Nanobody mutations at the surface of a Baileyella intestinalis ACT domain

A glutamate projects from a helix near the C-terminus of the target, an ACT domain-containing protein from Baileyella intestinalis. An isoleucine and a methionine flank it, and an aspartate, a histidine and an arginine lie nearby. The binder is a 113-residue nanobody. All structures are computed, and each reported change in binding comes from a prediction model's score for the interface, not from measurement.

Target sequence: MRAIISVIGKDEIGILAKVSGLCAEKKANIVAVTQSVVEGYFSMTMIIQVEDMTCTIGELQNLLDERLPETKNRVMHEDIFYEMHRI

Starting nanobody: EVQLVESGGGVVQPGGSLRLSCVASRIISSDSDRAWYRQTPGNQRDWLATILPGDETYYADSVKGRFTVSRDNAKNTVYLQMNSLRPEDTALYYCRDYDNDYWGQGTLVTVSS

Folding the sequences together gives this model.
């Protein structure tokens, strides 16, 4: 079972470190990361495994919002990603 | 123990309409990611519609234009308005909460003459 983390906002030092640190703290294994910075704006998509995670997806979302209050953060179940992009 | 309760199923004629409701317990956030699925005997659950915060919605092609998902955050309730019902819409309809990975018990919809 996987989830997708999306972080979008103004590029600041330590965004990736904060997100990956929280994942490690909650035992969410990081499978893939894609990130870009365009004209000072940061965008990151991260795929995590959540079967051994010590909190729910909703709780992880809340923790991200607390630790990264100036970015737009989203944690989605992988199934939602497919539903948004169904062909 | 039950965190999601579906209701509103019943028997309708082809071309008819039904509105399903899914009431979530207070432990589930009113703006959580939720969806409707359906299942016929011997098959996997089929995804129908998803509703995200800000009432962003997505639909399976098989129901697009006929079904509408909506929510009332004050009642912690998600609805599925089903119009132009067909016999192939006969199924057990489930509500899902993605944030906590909960499913309801299902509500039966039968579309027949």
């Amino acid at each position: 079972m996987r989830a997708i983390i999306s972080v979008i906002g103004k590029d600041e030092i330590g965004i990736l470190a904060k997100v990956s640190g929280l994942c490690a703290e909650k035992k969410a294994n990081i499978v893939a990361v894609t990130q870009s910075v365009v004209e000072g704006y940061f965008s990151m998509t991260m795929i995590i495994q959540v079967e051994d995670m010590t909190c729910t997806i909703g709780e992880l979302q809340n923790l991200l919002d607390e630790r990264l209050p100036e970015t737009k953060n989203r944690v989605m179940h992988e199934d939602i990603f497919y539903e948004m992009h169904r062909i | 123990e039950v965190q999601l309760v579906e209701s509103g199923g019943g028997v309708v004629q082809p071309g008819g309409s039904l509105r399903l409701s899914c009431v979530a317990s207070r432990i589930i956030s009113s703006d959580s990611d939720r969806a409707w699925y359906r299942q016929t005997p011997g098959n996997q659950r089929d995804w129908l519609a998803t509703i995200l915060p800000g009432d962003e919605t997505y639909y399976a092609d098989s129901v697009k234009g006929r079904f509408t998902v909506s929510r009332d955050n004050a009642k912690n309730t998600v609805y599925l308005q089903m119009n132009s019902l067909r016999p192939e819409d006969t199924a057990l309809y489930y509500c899902r909460d993605y944030d906590n990975d909960y499913w309801g018990q299902g509500t039966l919809v039968t579309v027949s003459s």

Residues are numbered sequentially along each chain, without an antibody numbering scheme. Initially, the binder's Tyr37, Trp47, Thr50 and Tyr98 hydrogen-bond to the target's Glu83, while its Asp33 and Arg96 form salt bridges with the target's Arg74 and Asp79, respectively. All mutations are in the binder. Each variant is built from and compared with the working design, the best so far, and its mutations are kept only if it improves on that design.

1. L52I and E56S alter CDR2, where Leu52 rests against the target's Ile80 and Glu56 grazes the target's Met84. The variant is expected to be a much weaker binder, and the model cannot place it reliably. Isoleucine branches closer to the backbone than leucine and may fit poorly here, although the serine could also be responsible.

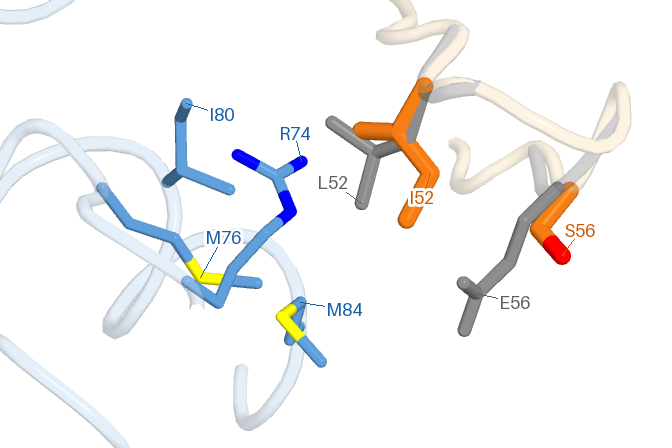
L52I and E56S, laid onto the earlier design's pose near the target's Arg74, Ile80 and Met84, with old side chains gray, new ones orange and target residues blue. In every panel, a dashed line is a polar contact in that particular model; some don't hold up in repeat predictions, and the text doesn't count them.

2. T50G removes a CDR2 hydrogen bond to the target's Glu83, and P53R replaces a proline at the fringe of the target's Arg74. This variant is superior by the score and becomes the working design. Gly50 makes no lasting contact, but the binder's Tyr58 gains a hydrogen bond to Glu83. Arg53 lies against the target's Gln61, despite approaching the like-charged Arg74. Arginine's reach and the room left by glycine may both help.

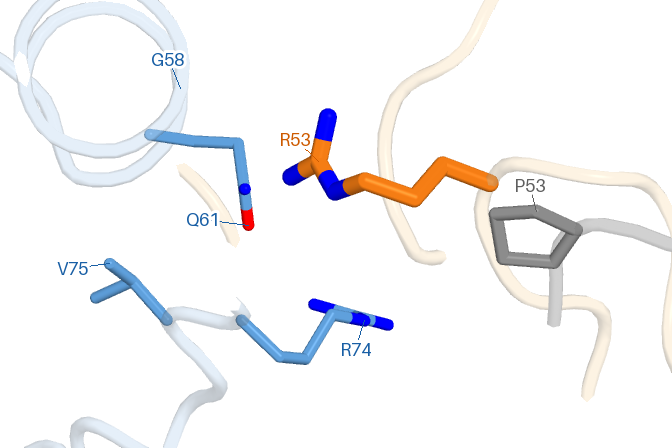
P53R beside the target's Gly58, Gln61 and Arg74.

3. R53Y exchanges the arginine resting on the target's Gln61. In CDR3, Y98F alters a tyrosine that contacts the target's His77 and Ile80 and hydrogen-bonds to its Glu83. The result is a poorer predicted binder. Tyr53 only brushes the target's Arg74, and Phe98 keeps the ring contacts but has no hydroxyl to offer Glu83. Either loss could explain the decline.

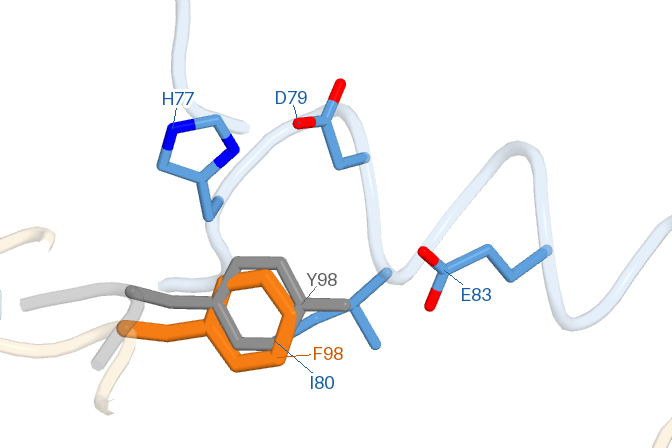
Y98F among the target's His77, Asp79, Ile80 and Glu83.

4. R53P restores the original proline in place of the contact with the target's Gln61, while Y98E replaces the tyrosine spanning the target's His77, Ile80 and Glu83. The variant is far inferior by the score, with no dependable binding position. Glu98 would bring negative charge toward the target's Asp79 and Glu83, so repulsion plausibly adds to the loss of the ring and of Arg53.

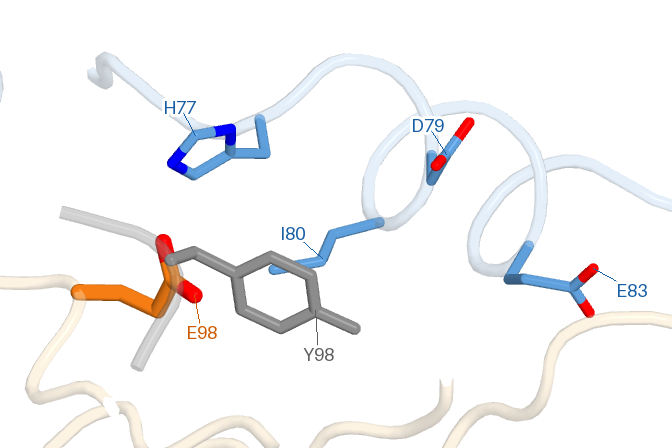
Y98E near the target's His77, Asp79, Ile80 and Glu83.

5. D33P changes the CDR1 aspartate that pairs with the target's Arg74 and touches its Ile80. Y58S shortens the CDR2 tyrosine that covers the target's Glu83 and Met84 and hydrogen-bonds to the former. Weaker binding is expected. Pro33 still meets Ile80 and Ser58 still meets Met84, but both polar links disappear, as do the binder's Trp47 bond to Glu83 and its Arg53 contact with the target's Gln61. A new salt bridge from the binder's Arg96 to Glu83 apparently cannot compensate.

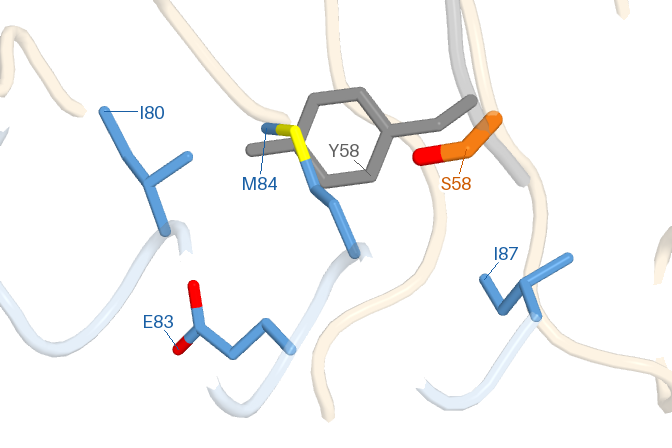
Y58S near the target's Ile80, Glu83 and Met84.

6. Y98G and D99L change adjacent CDR3 residues: Tyr98 engages the target's His77, Ile80 and Glu83, and Asp99 sits against the target's Gly58. Predicted binding is much poorer, and no convincing complex emerges. Glycine removes both ring and hydroxyl and may loosen the loop. The leucine's own effect cannot be separated from this.

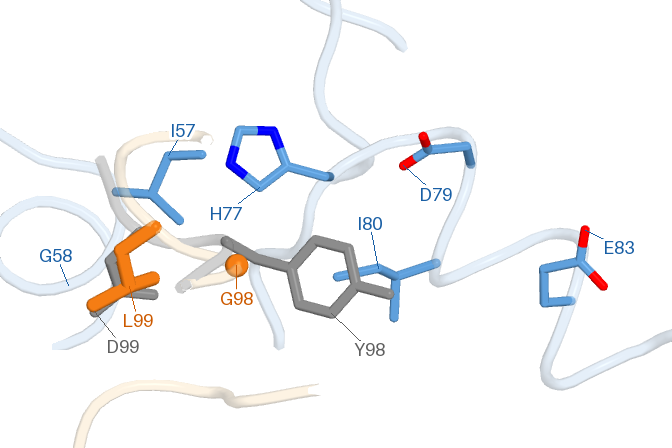
Y98G and D99L near the target's Gly58, His77, Ile80 and Glu83.

7. R53P, at the contact with the target's Gln61, is paired with D101E, which lengthens a CDR3 aspartate touching the target's Met1. The variant is expected to bind far more weakly, and its placement is uncertain. Because D101E preserves charge, the loss of Arg53 is the more obvious suspect, though extra length at 101 could matter too.

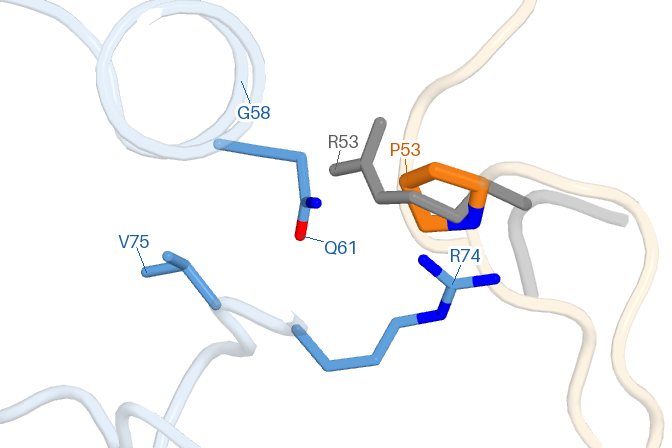
R53P beside the target's Gly58, Gln61 and Arg74.

8. E56Q neutralizes the glutamate at the edge of the target's Met84. R96K replaces the CDR3 arginine that hydrogen-bonds to the target's His77 and pairs with its Asp79. By the score, the variant is greatly inferior. Gln56 has no stable contact, Lys96 scarcely reaches either partner, and the binder's Trp47, Tyr58 and Tyr98 all lose their bonds to the target's Glu83. Positive charge alone seems unable to replace arginine's longer, branched set of hydrogen-bond donors.

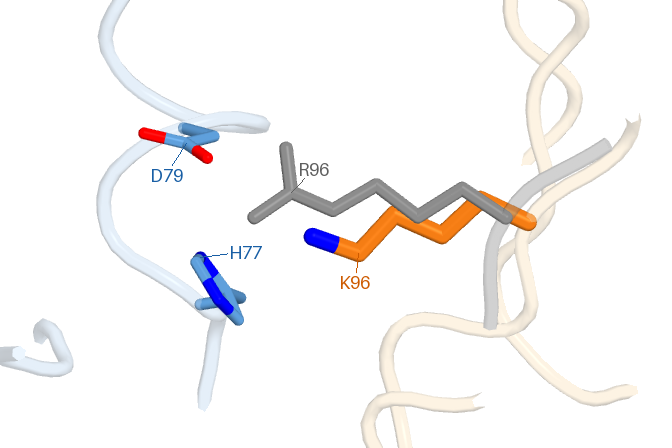
R96K facing the target's His77 and Asp79.

9. Y58I and Y98H replace two tyrosines that hydrogen-bond to the target's Glu83, the first also contacting its Met84 and the second its His77 and Ile80. This makes a poorer predicted binder. Ile58 keeps Met84, and His98 keeps His77 and Ile80, but neither bonds to Glu83. The framework residues Tyr37 and Trp47 lose their bonds to it as well, suggesting that these donors support one another.

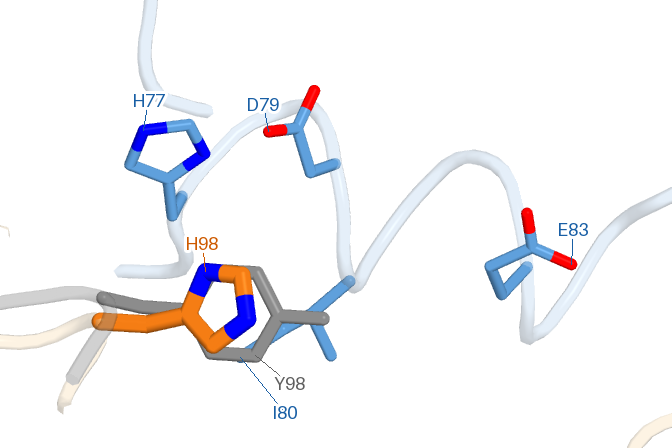
Y98H among the target's His77, Asp79, Ile80 and Glu83.

10. R53P removes the arginine beside the target's Gln61, and Y58H substitutes the tyrosine over the target's Glu83 and Met84. A much weaker binder is predicted. Pro53 finds no consistent partner, His58 retains only Met84, and the binder's Trp47 and Tyr98 no longer bond to Glu83. Proline has now accompanied a large decline with three different partner mutations, implying that it suits position 53 poorly alongside Gly50.

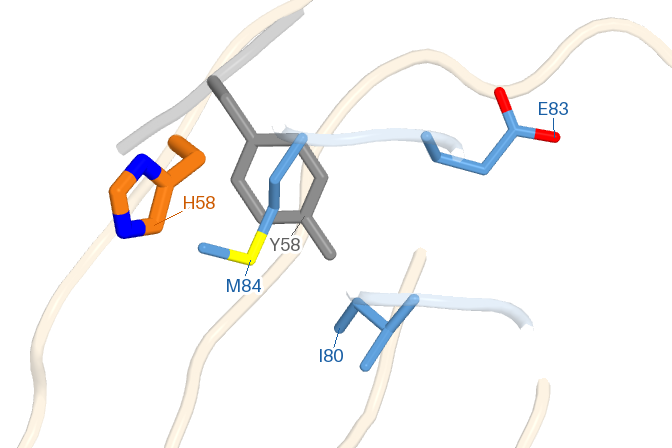
Y58H near the target's Ile80, Glu83 and Met84.

11. R96F replaces the arginine linked to the target's His77 and Asp79, and D99T changes the aspartate against the target's Gly58. The variant is far inferior by the score and cannot be docked with confidence. Phenylalanine can supply neither of arginine's polar interactions and might leave Asp79 covered but unpaired. The threonine's contribution is unknown.

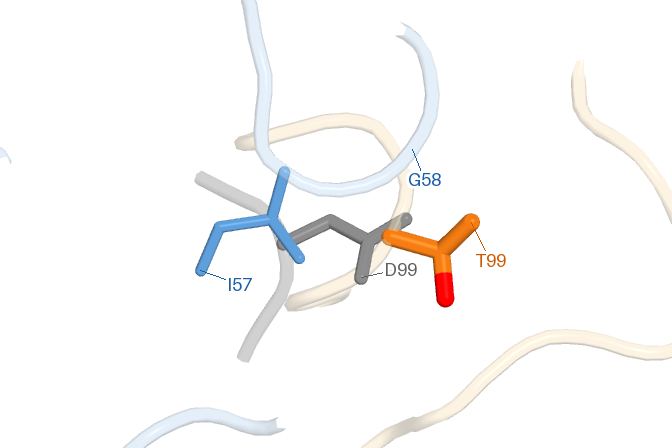
D99T beside the target's Ile57 and Gly58.

12. Y58R and Y98H again exchange both tyrosines bonded to the target's Glu83, this time putting a positive charge at the position that also covers its Met84. The variant is a much poorer predicted binder. The nanobody shifts, Arg58 only skims Glu83, and His98 keeps just the contacts with the target's His77 and Ile80. The binder's Tyr37 switches its bond to the target's Asp79, and its Trp47 also loses Glu83, although its Asp99 gains a backbone bond to the target's Gly58. Opposite charge appears no substitute for well-placed donors.

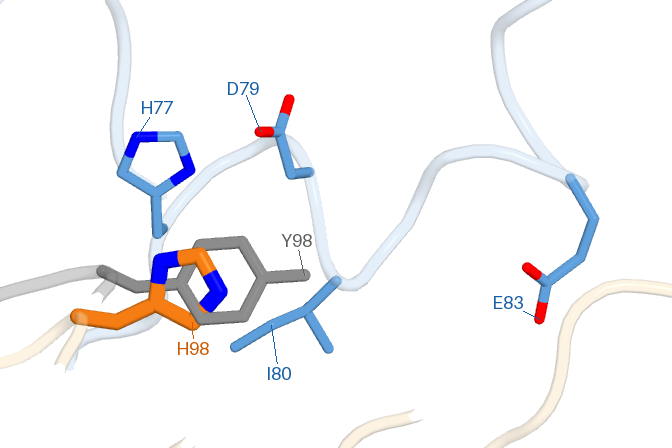
Y98H near the target's His77, Asp79, Ile80 and Glu83.

13. R53E reverses the charge of the residue that touches the target's Gln61 and approaches its Arg74. E56L makes the marginal contact with the target's Met84 hydrophobic. The variant is inferior by the score. Glu53 forms a salt bridge with Arg74 but gives up Gln61, while Leu56 remains peripheral. The new ion pair may be worth less than the lost contact, or the leucine may carry a cost that the contacts do not reveal.

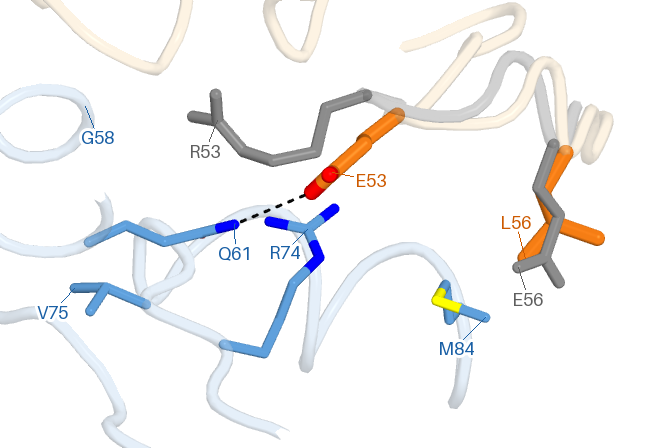
R53E and E56L near the target's Gln61, Arg74 and Met84.

14. D33T removes the charge paired with the target's Arg74, and L52F enlarges the leucine lying against the target's Ile80 and Met84. Binding is expected to be far weaker, and the model settles on no credible arrangement. The lost salt bridge and crowding by the ring are both plausible causes.

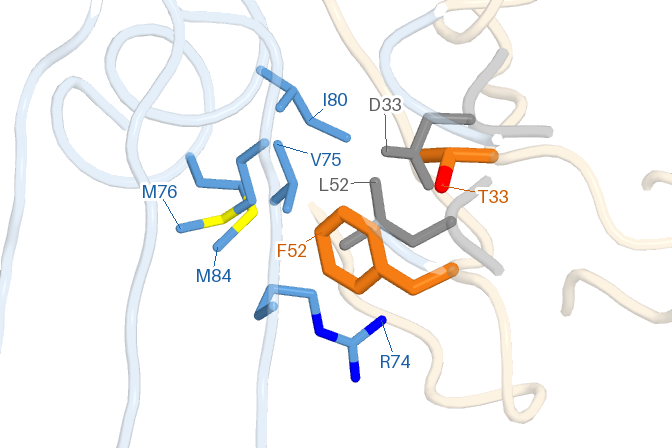
D33T and L52F near the target's Arg74, Met76, Ile80 and Met84.

15. D99F and D101M replace two CDR3 aspartates, which touch the target's Gly58 and Met1, respectively. The variant is a better predicted binder and becomes the working design. Phe99 rests on Gly58 and makes backbone-to-backbone hydrogen bonds with it and the target's Ile57. Met101 contacts the target's Met1 and His77. The binder's Arg53 trades its proximity to the target's Arg74 for a salt bridge with its Asp65, while the binder's Arg96 loses its bond to His77. Nonpolar side chains are easier to bury than carboxylates and may let the loop settle closer, but neither mutation can be credited alone.

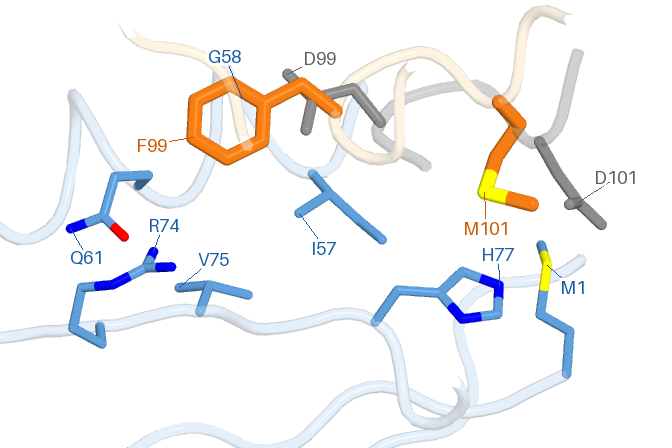
D99F and D101M near the target's Met1, Ile57, Gly58 and His77.

16. Y59K changes a CDR2 tyrosine with no regular target contact, and R96Q neutralizes the arginine paired with the target's Asp79. The variant is expected to be a weaker binder. Lys59 grazes the target's Glu83 and Arg86, and Gln96 merely brushes its His77. The binder's Tyr37 turns from Glu83 to Asp79, and its Arg53 leaves the target's Gln61. Arg96 may therefore help align the wider interface.

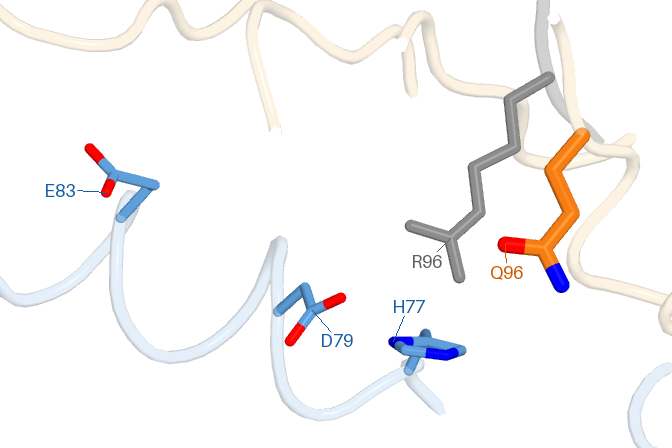
R96Q near the target's His77, Asp79 and Glu83.

17. R96K alters the salt-bridge partner of the target's Asp79, while Y98W enlarges the ring that meets the target's His77 and Ile80 and bonds to its Glu83. The combination is a far poorer predicted binder. Lys96 hydrogen-bonds to His77 without bridging to Asp79, and Trp98 keeps the ring contacts without the Glu83 bond. The binder's Tyr37 again moves to Asp79, consistent with a polar network that depends on side-chain geometry.

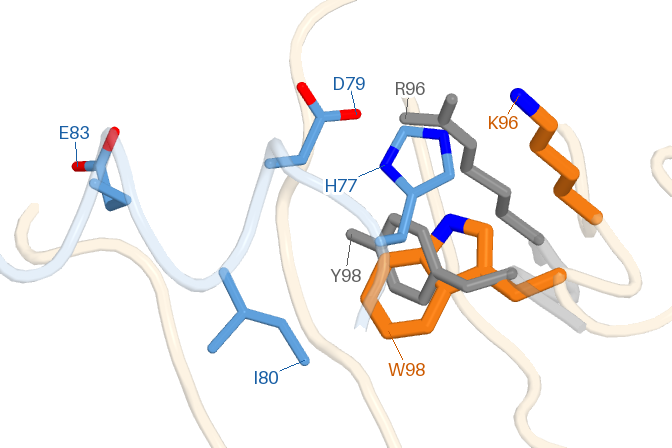
R96K and Y98W among the target's His77, Asp79, Ile80 and Glu83.

18. L52F enlarges the leucine against the target's Ile80. F99L removes the ring from the residue that lies on the target's Gly58 and bonds through its backbone to Gly58 and the adjacent Ile57. The variant is greatly inferior by the score. Phe52 reaches the target's Met84 too, but the binder's Tyr58 loses the target's Glu83. Leu99 still touches Gly58 but bonds only to Ile57, and the binder's Arg53 moves back toward the target's Arg74. Bulk at 52 may displace Tyr58, and leucine may seat CDR3 less well.

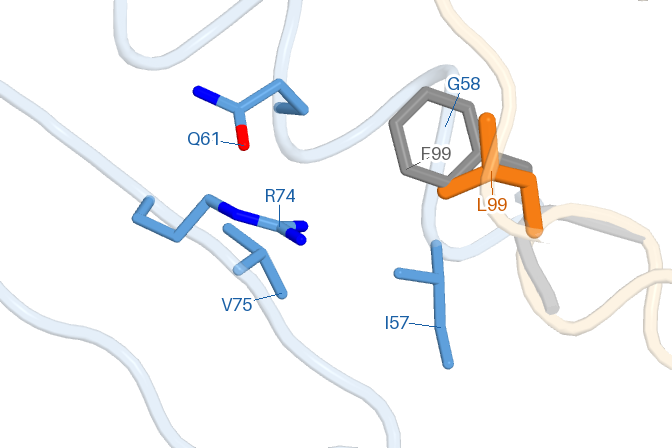
F99L near the target's Ile57, Gly58 and Gln61.

19. Y58F and Y98F remove only the hydroxyls from two tyrosines bonded to the target's Glu83, whose rings meet the target's Met84 and its His77 and Ile80, respectively. The variant is a poorer predicted binder. The rings keep their contacts and Phe58 adds Ile80, but both hydrogen bonds vanish, along with that from the binder's Tyr37. This is the most direct evidence that the hydroxyls matter, at least as a pair.

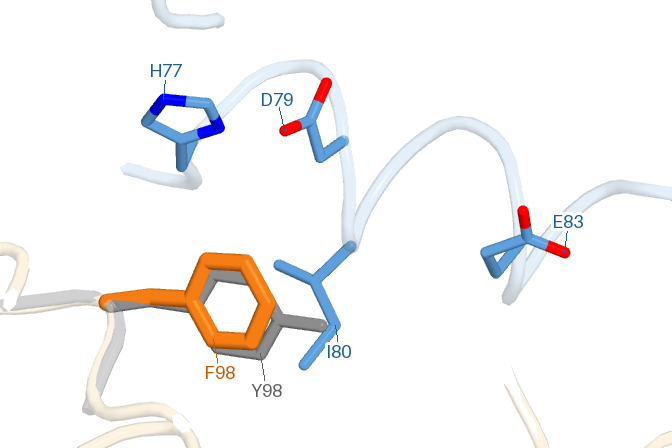
Y98F among the target's His77, Asp79, Ile80 and Glu83.

The best design overall is variant 15, which carries T50G, P53R, D99F and D101M. It is expected to be a much stronger binder than the starting nanobody, although its modelled interface is only moderately confident.

Final nanobody: EVQLVESGGGVVQPGGSLRLSCVASRIISSDSDRAWYRQTPGNQRDWLAGILRGDETYYADSVKGRFTVSRDNAKNTVYLQMNSLRPEDTALYYCRDYFNMYWGQGTLVTVSS

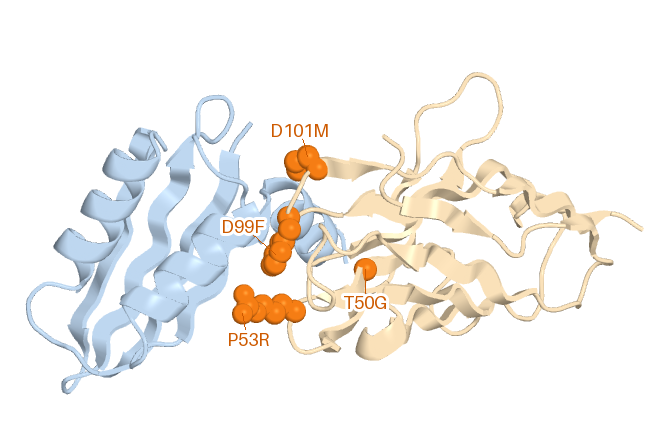
The final complex, with the target pale blue, the binder pale orange and side chains that differ from the start shown as orange spheres.

The predictions favor a binder that surrounds the target's Glu83 with hydrogen-bond donors on aromatic side chains: Tyr37, Trp47, Tyr58 and Tyr98. Two salt bridges flank this center, from the binder's Asp33 to the target's Arg74 and from its Arg96 to the target's Asp79. The target's Ile80 and Met84 take nonpolar contact from the binder's Leu52 and tyrosine rings. At the edges, the favored binder has Arg53, accompanied by Gly50, reaching the target's Gln61 and Asp65. It also has hydrophobic CDR3 residues, with Phe99 on the target's Gly58 and Met101 against its Met1 and His77.

Because mutations come in pairs, individual preferences remain inferences. The predictions argue against replacing the binder's Tyr58 or Tyr98, even with other rings, and against losing Asp33 or exchanging Arg96, even for lysine. They also disfavor branching near the backbone or added bulk at 52, and proline at 53 alongside Gly50. A new contact appears to be of little value here if it disturbs the hydrogen bonds around the target's Glu83.